# Edits to a nanobody against a Thermococcus sigma-70 region 4 domain protein

The target was the RNA polymerase sigma factor 70 region 4 type 2 domain-containing protein from Thermococcus.

Target sequence: MLRLPEGMERVWLMKARGMREVEIADALGISRQAVNKALKDARVKLFEAFFGLAEVFSWEVVRVNAEKGFMVARGKCLDRNVRIYAFYFPGKGIKAFFGGEFPGYVLEHAVEMGITRKPDSDELIKALES

Starting nanobody, numbered sequentially along the chain: QVQLQESGGGLEQPGGSLRLSCATSGVIYGIYEMGWYRQAPGKQRELVATFTFGGREKYADFVEGRFTISRDNAKNTVYLQMNGLRPEDTAVYYCHAVISETETFDPYSYWGQGTQVTVSS

Predicted structure:
Amino acid sequence: MLRLPEGMERVWLMKARGMREVEIADALGISRQAVNKALKDARVKLFEAFFGLAEVFSWEVVRVNAEKGFMVARGKCLDRNVRIYAFYFPGKGIKAFFGGEFPGYVLEHAVEMGITRKPDSDELIKALES
Amino acid sequence: QVQLQESGGGLEQPGGSLRLSCATSGVIYGIYEMGWYRQAPGKQRELVATFTFGGREKYADFVEGRFTISRDNAKNTVYLQMNGLRPEDTAVYYCHAVISETETFDPYSYWGQGTQVTVSS
């Protein structure tokens, strides 16, 4: 289980939700350089988490997006390929979902992060696969 | 445009050896994983060996120590030394890499066109 440090996570989330680095710096009362470093460090940590998860489960990585906090991967279940969709949830870490059905809280998360426009599984899959 | 180009496939006898190479071309800001998959007729694509994000080597169980992945970082090239070849190793071998073409945080997977490896029975 990987969680971003609380301060780093806040900067990452503000950026993910559309704030520019200057705006984040002003809102938090810190330098632009500190914001930039937090974002670069968050990227590395999220890559470590997503690629590490894929390595543990022997999934084929298709895509990783550290800005919105998701991974698309391909695995096997009983001799069939399975799509895996994993998301970073602030304060909770990474959760992975198989196939194309998502709980409502995942759909709401995806809309809040700007991954998709509608809380709809088919629309989310289109966005993740693009 | 990032492109992956495989070479080194061919026909070999059981117990023989082949060395596959995969070269990258194009503008590359980062390579996060790079390695080899294979697909035999009528079967699904499967991992053979890869360098993971942390630089560790990962091998499929069926490799059983017979294949070795290596790389030349200066040339952005990965190799697969295949020893002890068996007829069941017959497949198209694909180079795979997860690459960022720009400074963005959104790397994607890329695939070569494949190189045929055939081990006679």
């Amino acid at each position: 289980m990987l969680r971003l440090p609380e301060g780093m996570e806040r900067v990452w989330l503000m950026k993910a939700r559309g704030m520019r680095e200057v705006e984040i710096a002003d809102a938090l009362g810190i330098s632009r350089q500190a914001v930039n470093k937090a974002l670069k460090d968050a990227r590395v940590k999220l890559f470590e988490a997503f690629f590490g998860l894929a390595e543990v489960f022997s999934w084929e990585v298709v895509r990783v997006n550290a800005e919105k906090g998701f991974m698309v991967a391909r695995g096997k279940c009983l001799d069939r390929n399975v799509r895996i969709y994993a998301f970073y949830f602030p304060g909770k870490g990474i959760k992975a979902f198989f196939g194309g059905e998502f709980p409502g809280y995942v759909l709401e998360h995806a809309v809040e992060m700007g991954i998709t426009r509608k809380p709809d599984s088919d629309e989310l899959i289109k966005a993740l696969e693009s | 445009q990032v492109q992956l180009q495989e070479s080194g496939g061919g026909l070999e006898q059981p117990g023989g050896s082949l060395r596959l190479s995969c070269a990258t071309s194009g503008v590359i800001y980062g390579i996060y994983e790079m390695g080899w998959y294979r697909q035999a007729p009528g079967k699904q694509r499967e991992l053979v060996a890869t360098f993971t994000f942390g630089g560790r080597e990962k091998y499929a169980d069926f490799v059983e120590g017979r294949f070795t992945i290596s790389r030349d970082n200066a040339k952005n090239t990965v190799y697969l030394q295949m020893n002890g070849l068996r007829p069941e190793d017959t497949a198209v071998y694909y180079c795979h890499a997860v690459i960022s073409e720009t400074e963005t945080f959104d790397p994607y997977s890329y695939w070569g066109q494949g190189t045929q490896v055939t081990v006679s029975s």

All structures and changes in binding described here were predicted, and none was measured.

## Y32F, V98S and D106Q

Together, Y32F, V98S and D106Q were predicted to be strongly deleterious relative to the starting design, the initial parent. There, CDR1 Tyr32 lay against target Phe47 and Phe51, while in CDR3 Val98 touched target Phe51 and Val61 and Asp106 paired with target Arg63. The variant could not be placed confidently. Reduced nonpolar surface and the missing charge were both plausible causes.

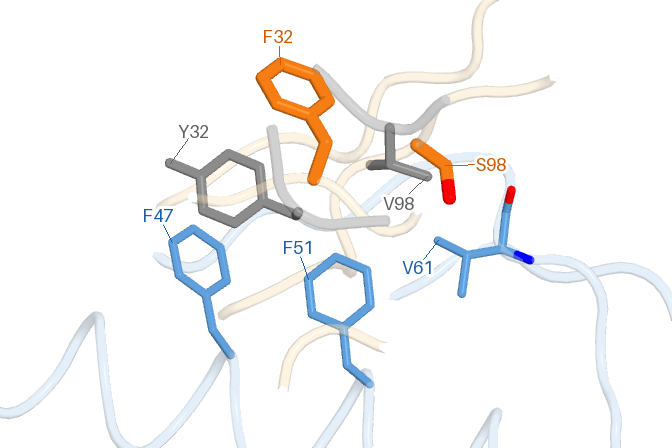
Y32F and V98S overlaid on the parent pose, with old side chains gray, new ones orange and target Phe47, Phe51 and Val61 blue. Dashes in these pictures mark polar contacts in a single prediction; the text follows the consensus of the predictions, so the two can differ.

## E33D, T52Y and V98T

Combining E33D, T52Y and V98T gave a large predicted loss. In the parent, CDR1 Glu33 and CDR3 Val98 both contacted target Phe51, and CDR2 Thr52 met target Glu55. No reliable complex emerged. Shortening Glu33 and making position 98 polar may have left the target's ring poorly covered.

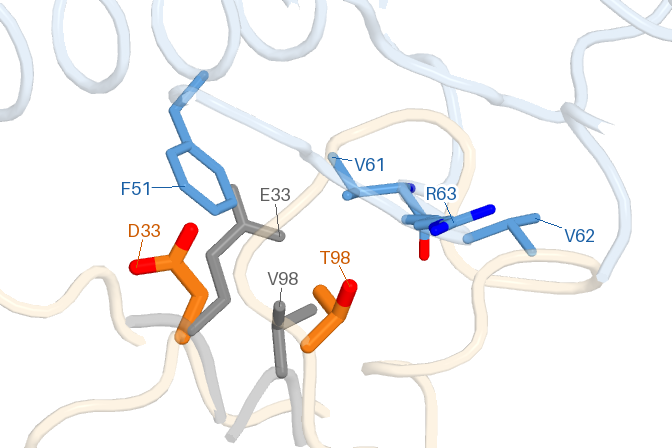
E33D and V98T overlaid on the parent pose, with target Phe51, Val61, Val62 and Arg63.

## T52R, F105L and S109D

The T52R, F105L and S109D variant came out far behind in the prediction. Parent CDR3 residues Phe105 and Ser109 formed backbone hydrogen bonds with target Ala66 and Val62, respectively. Although binder Arg52 might have complemented target Glu55, the variant's placement was uncertain, and no edit could be singled out.

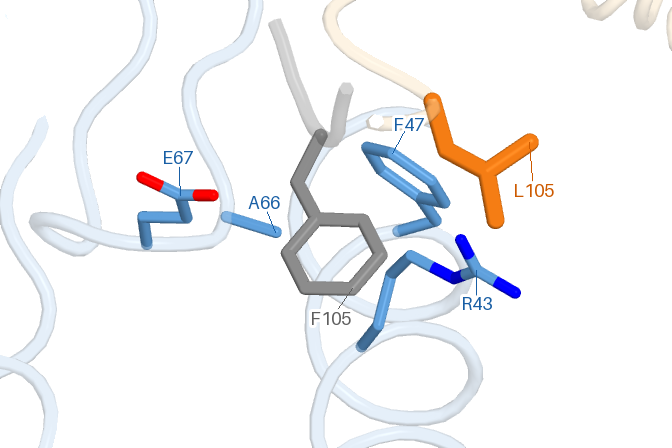
F105L overlaid on the parent pose, with target Arg43, Phe47, Ala66 and Glu67.

## Y32I, F53W and P107Q

Y32I, F53W and P107Q were jointly predicted to diminish binding sharply. All three parent side chains, one from each CDR, converged on Phe47 in a target helix. Reshaping them simultaneously may have spoiled that fit, but there was no dependable structure to check.

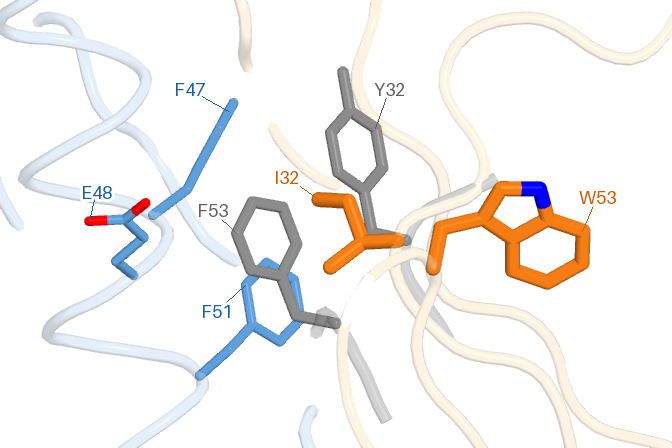
F53W and Y32I overlaid on the parent pose, with target Phe47, Glu48 and Phe51.

## F53Y, I99L and T104D

F53Y, I99L and T104D produced a large predicted gain and were carried forward. Binder Tyr53 added a hydroxyl while keeping its contacts with target Phe47, Glu48 and Phe51. CDR3 positions 99 and 104 had no persistent target contact before or after.

Binder Pro107 gained contact with target Phe51, but the backbone bond to target Ala66, contact with Glu67 and salt bridge to Arg63 disappeared. These changes did not readily explain the gain.

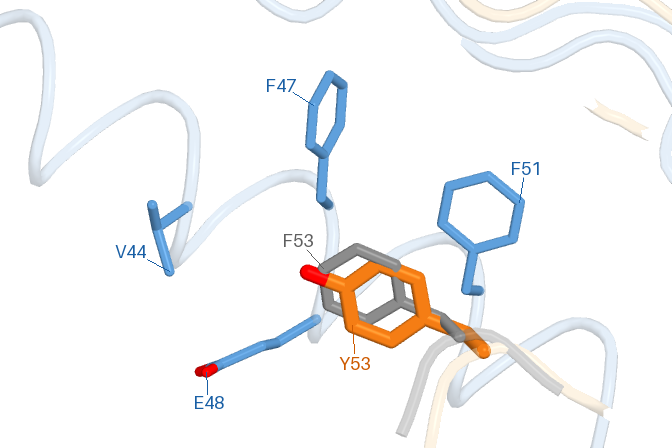
F53Y with target Val44, Phe47, Glu48 and Phe51.

## D104Y

D104Y alone was predicted to be strongly deleterious. Parent Asp104 had no stable partner on the target, and the variant lacked a credible pose, so contacts offered no explanation. A bulky ring here might have disturbed the conformation of CDR3.

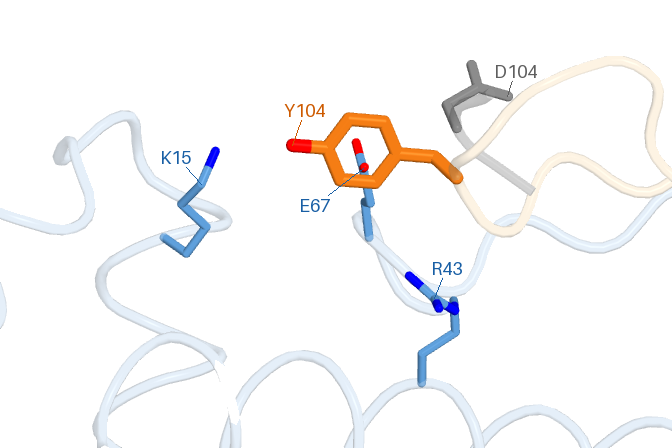
D104Y overlaid on the parent pose, with target Lys15, Arg43 and Glu67.

## R56F, V98I and F105L

R56F, V98I and F105L led to a large predicted loss. The edits removed the CDR2 charge paired with target Glu55, enlarged the side chain against target Phe51 and Val61, and replaced the ring beside target Arg43. Crowding at position 98 or loss of that ring could have mattered, although the complex was too uncertain to tell.

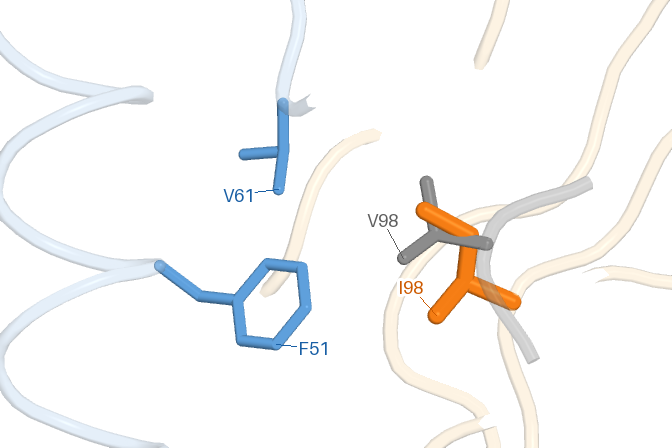
V98I with target Phe51 and Val61.

## Y32I, F105W and Y108D

With Y32I, F105W and Y108D, the design fell far behind in the prediction. Parent Tyr108 in CDR3 rested against and hydrogen-bonded to target Arg63, while Tyr32 and Phe105 met the target helix. Aspartate could in principle attract that arginine, but exchanging all three aromatic residues left no well-defined binding mode.

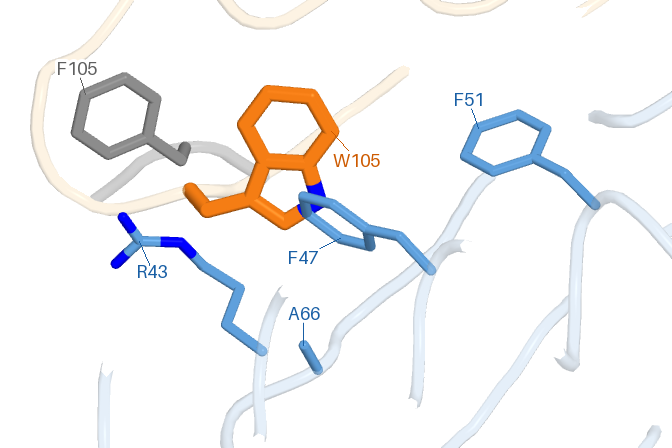
F105W overlaid on the parent pose, with target Arg43, Phe47, Phe51 and Ala66.

## T52N, K58R and D106E

T52N, K58R and D106E were predicted to diminish binding greatly. In the parent, Thr52 touched target Glu55, CDR2 Lys58 hydrogen-bonded to target Ser58, and Asp106 only grazed target Val64 and Asn65. Each edit preserved charge but added size, suggesting a steric problem, though no trustworthy pose was obtained.

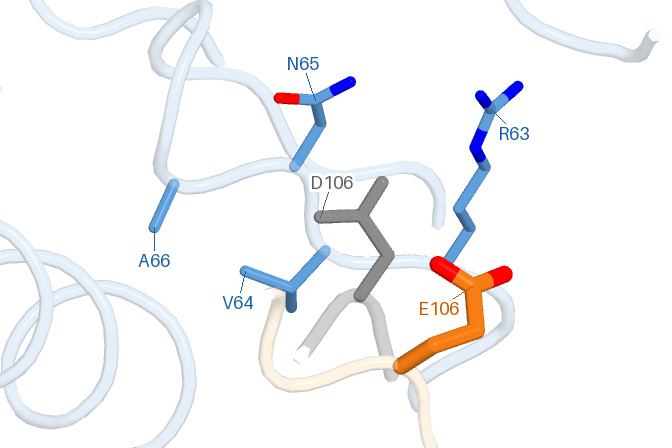
D106E with target Arg63, Val64, Asn65 and Ala66.

## S109A

S109A was predicted to be strongly beneficial, and this variant became the parent. Like serine, binder Ala109 lay against Val62 in a target strand and shared a backbone hydrogen bond with it. A methyl group probably suited this nonpolar neighbor better than a polar side chain.

Along CDR3, Phe105 reached target Phe47 and recovered its backbone bond to target Ala66, and Asp106 again paired with target Arg63, while Pro107 lost contact with target Phe51. Removing one hydroxyl thus appeared to reseat the loop.

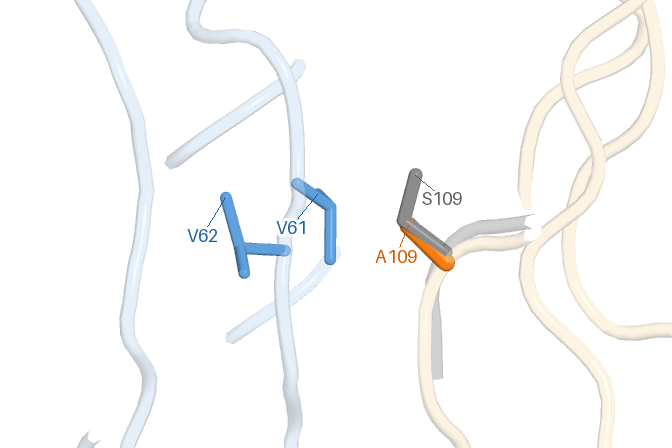
S109A with target Val61 and Val62.

## E33I, P107A and Y108R

E33I, P107A and Y108R came out ahead in the prediction and were all retained. Binder Ile33 kept contact with target Phe51 and added Val61, replacing an acid on a hydrophobic patch. Ala107 no longer nestled against target Val64 but preserved their backbone bond and its contact with target Phe47. Binder Phe105 gained contacts with target Val44 and Ala66.

Binder Arg108 still bonded to the backbone of target Ser130, but brought like charge beside target Arg63 and lost the hydrogen bond to it. Binder Asp106 also lost a hydrogen bond to target Asn65. Better nonpolar packing may have outweighed these costs, although no edit was isolated.

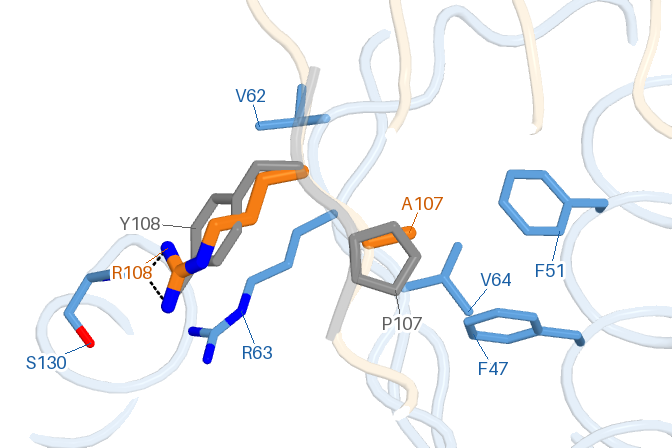
P107A and Y108R with target Phe47, Phe51, Val62, Arg63, Val64 and Ser130.

## A107K

A107K was predicted to be deleterious. Binder Lys107 kept the backbone bond to target Val64 and touched target Phe51 as well as Phe47. However, binder Tyr32 lost both rings, and Ile33 lost target Val61. The long, charged side chain seemingly displaced CDR1 from the patch.

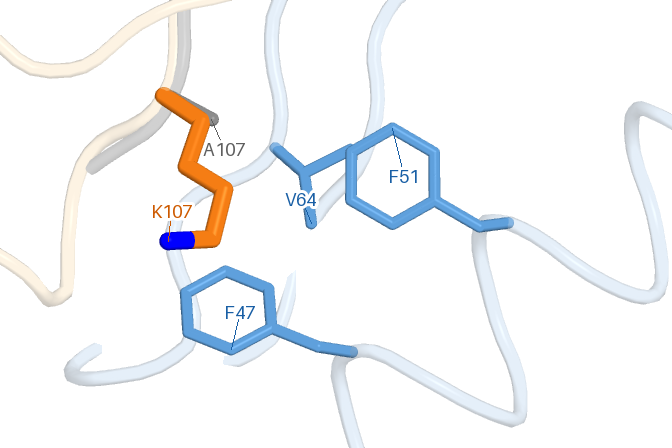
A107K with target Phe47, Phe51 and Val64.

## F105Y

F105Y was predicted to be neutral and was not kept. Binder Tyr105 preserved contacts with target Arg43 and Phe47 and the backbone bond to Ala66, while giving up packing against Val44 and Ala66. An added hydroxyl appeared tolerable with the ring and backbone still engaged.

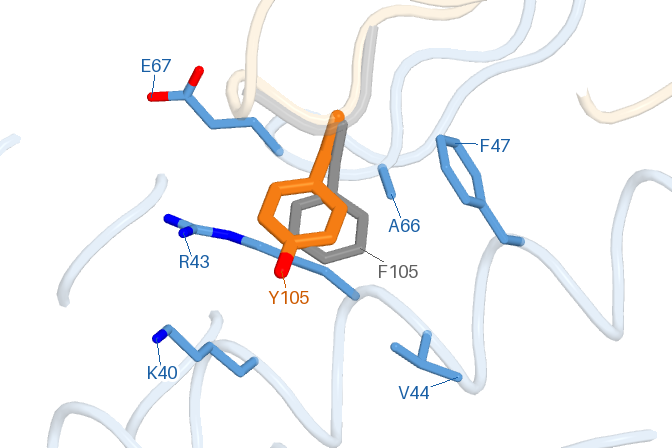
F105Y with target Lys40, Arg43, Val44, Phe47, Ala66 and Glu67.

## I33L, T52L and E103R

I33L, T52L and E103R left predicted binding about level, so the parent stood. Binder Leu33 still covered target Phe51 and Val61, and Leu52 still met target Glu55. Reversing the charge at CDR3 position 103 removed a salt bridge to target Lys40, suggesting that this pair was dispensable or its loss offset.

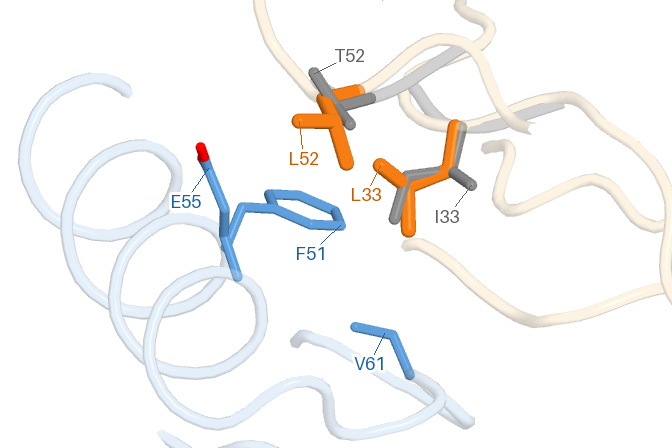
I33L and T52L with target Phe51, Glu55 and Val61.

## Y32S, Y53W and D104T

Y32S, Y53W and D104T were neutral in the prediction and were not adopted. Binder Ser32 retained target Phe51 but lost Phe47, Trp53 preserved the helix contacts, and position 104 still only brushed target Glu67. New hydrogen bonds, from binder His96 to the target Val61 backbone and from the Phe105 backbone to target Glu67, may have compensated.

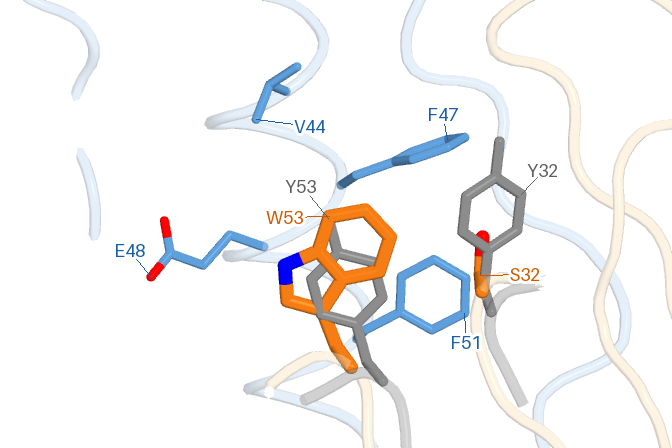
Y53W and Y32S with target Val44, Phe47, Glu48 and Phe51.

## Y53S, R108S and A109D

Y53S, R108S and A109D gave a predicted loss. Binder Ser53 lost target Phe47 and Glu48, while Ser108 scarcely reached target Arg63 and no longer bonded to Ser130. Binder Asp109 kept its backbone bond and formed a salt bridge with target Arg74, but sat near acidic target Glu60. Reduced packing and charge repulsion plausibly outweighed the new polar contacts.

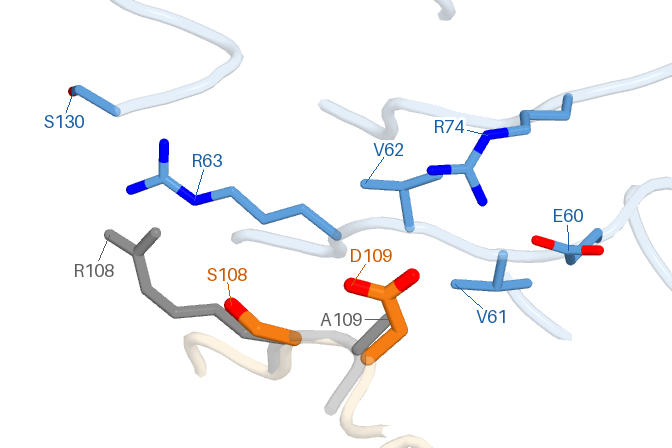
A109D and R108S with target Glu60, Val61, Val62, Arg63, Arg74 and Ser130.

## Y32N

Y32N came out level in the prediction and was not retained. Binder Asn32 still touched target Phe47 and Phe51, and framework Gln44 and His96 gained hydrogen bonds to the target backbone. An aromatic ring at position 32 therefore seemed unnecessary in this parent.

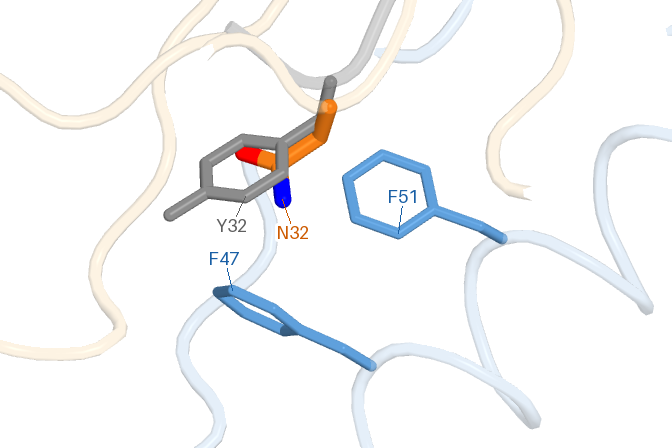
Y32N with target Phe47 and Phe51.

## R56G

R56G was predicted to be neutral, leaving the parent unchanged. Glycine abolished the salt bridge from CDR2 to target Glu55. That pair apparently contributed little, perhaps because water competed for both charges.

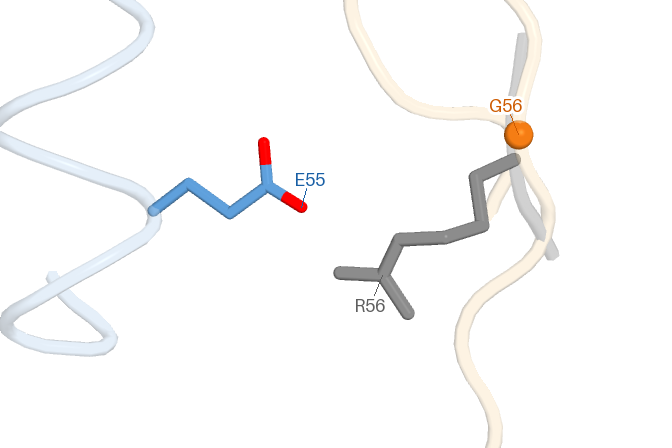
R56G with target Glu55.

## The resulting design

The best design carried E33I, F53Y, I99L, T104D, P107A, Y108R and S109A, and came out far ahead of the start in the prediction.

Final sequence: QVQLQESGGGLEQPGGSLRLSCATSGVIYGIYIMGWYRQAPGKQRELVATFTYGGREKYADFVEGRFTISRDNAKNTVYLQMNGLRPEDTAVYYCHAVLSETEDFDARAYWGQGTQVTVSS

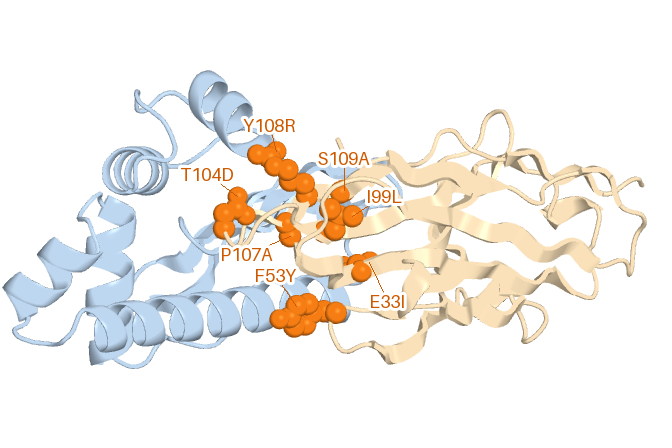
The final complex, with the target pale blue, the binder pale orange and side chains differing from the start as orange spheres.

The predictions favored covering target Phe47, Phe51 and Val61 with an aliphatic residue at binder position 33, an aromatic at 53, valine at 98, and phenylalanine or tyrosine at 105. They also favored CDR3 backbone bonds to target Val62, Val64 and Ala66, with alanine at binder position 109, a compact residue at 107 and Asp106 facing target Arg63. Framework Tyr37, Arg45 and Trp111 contacted target Glu60 but were never varied, while binder positions 32 and 56 tolerated smaller residues.

The clearest choices to avoid were tyrosine at 104, lysine at 107 and serine at 109. Replacing Val98 or Asp106, or placing leucine or tryptophan at 105, always accompanied large predicted losses, although these edits were tested only in combinations.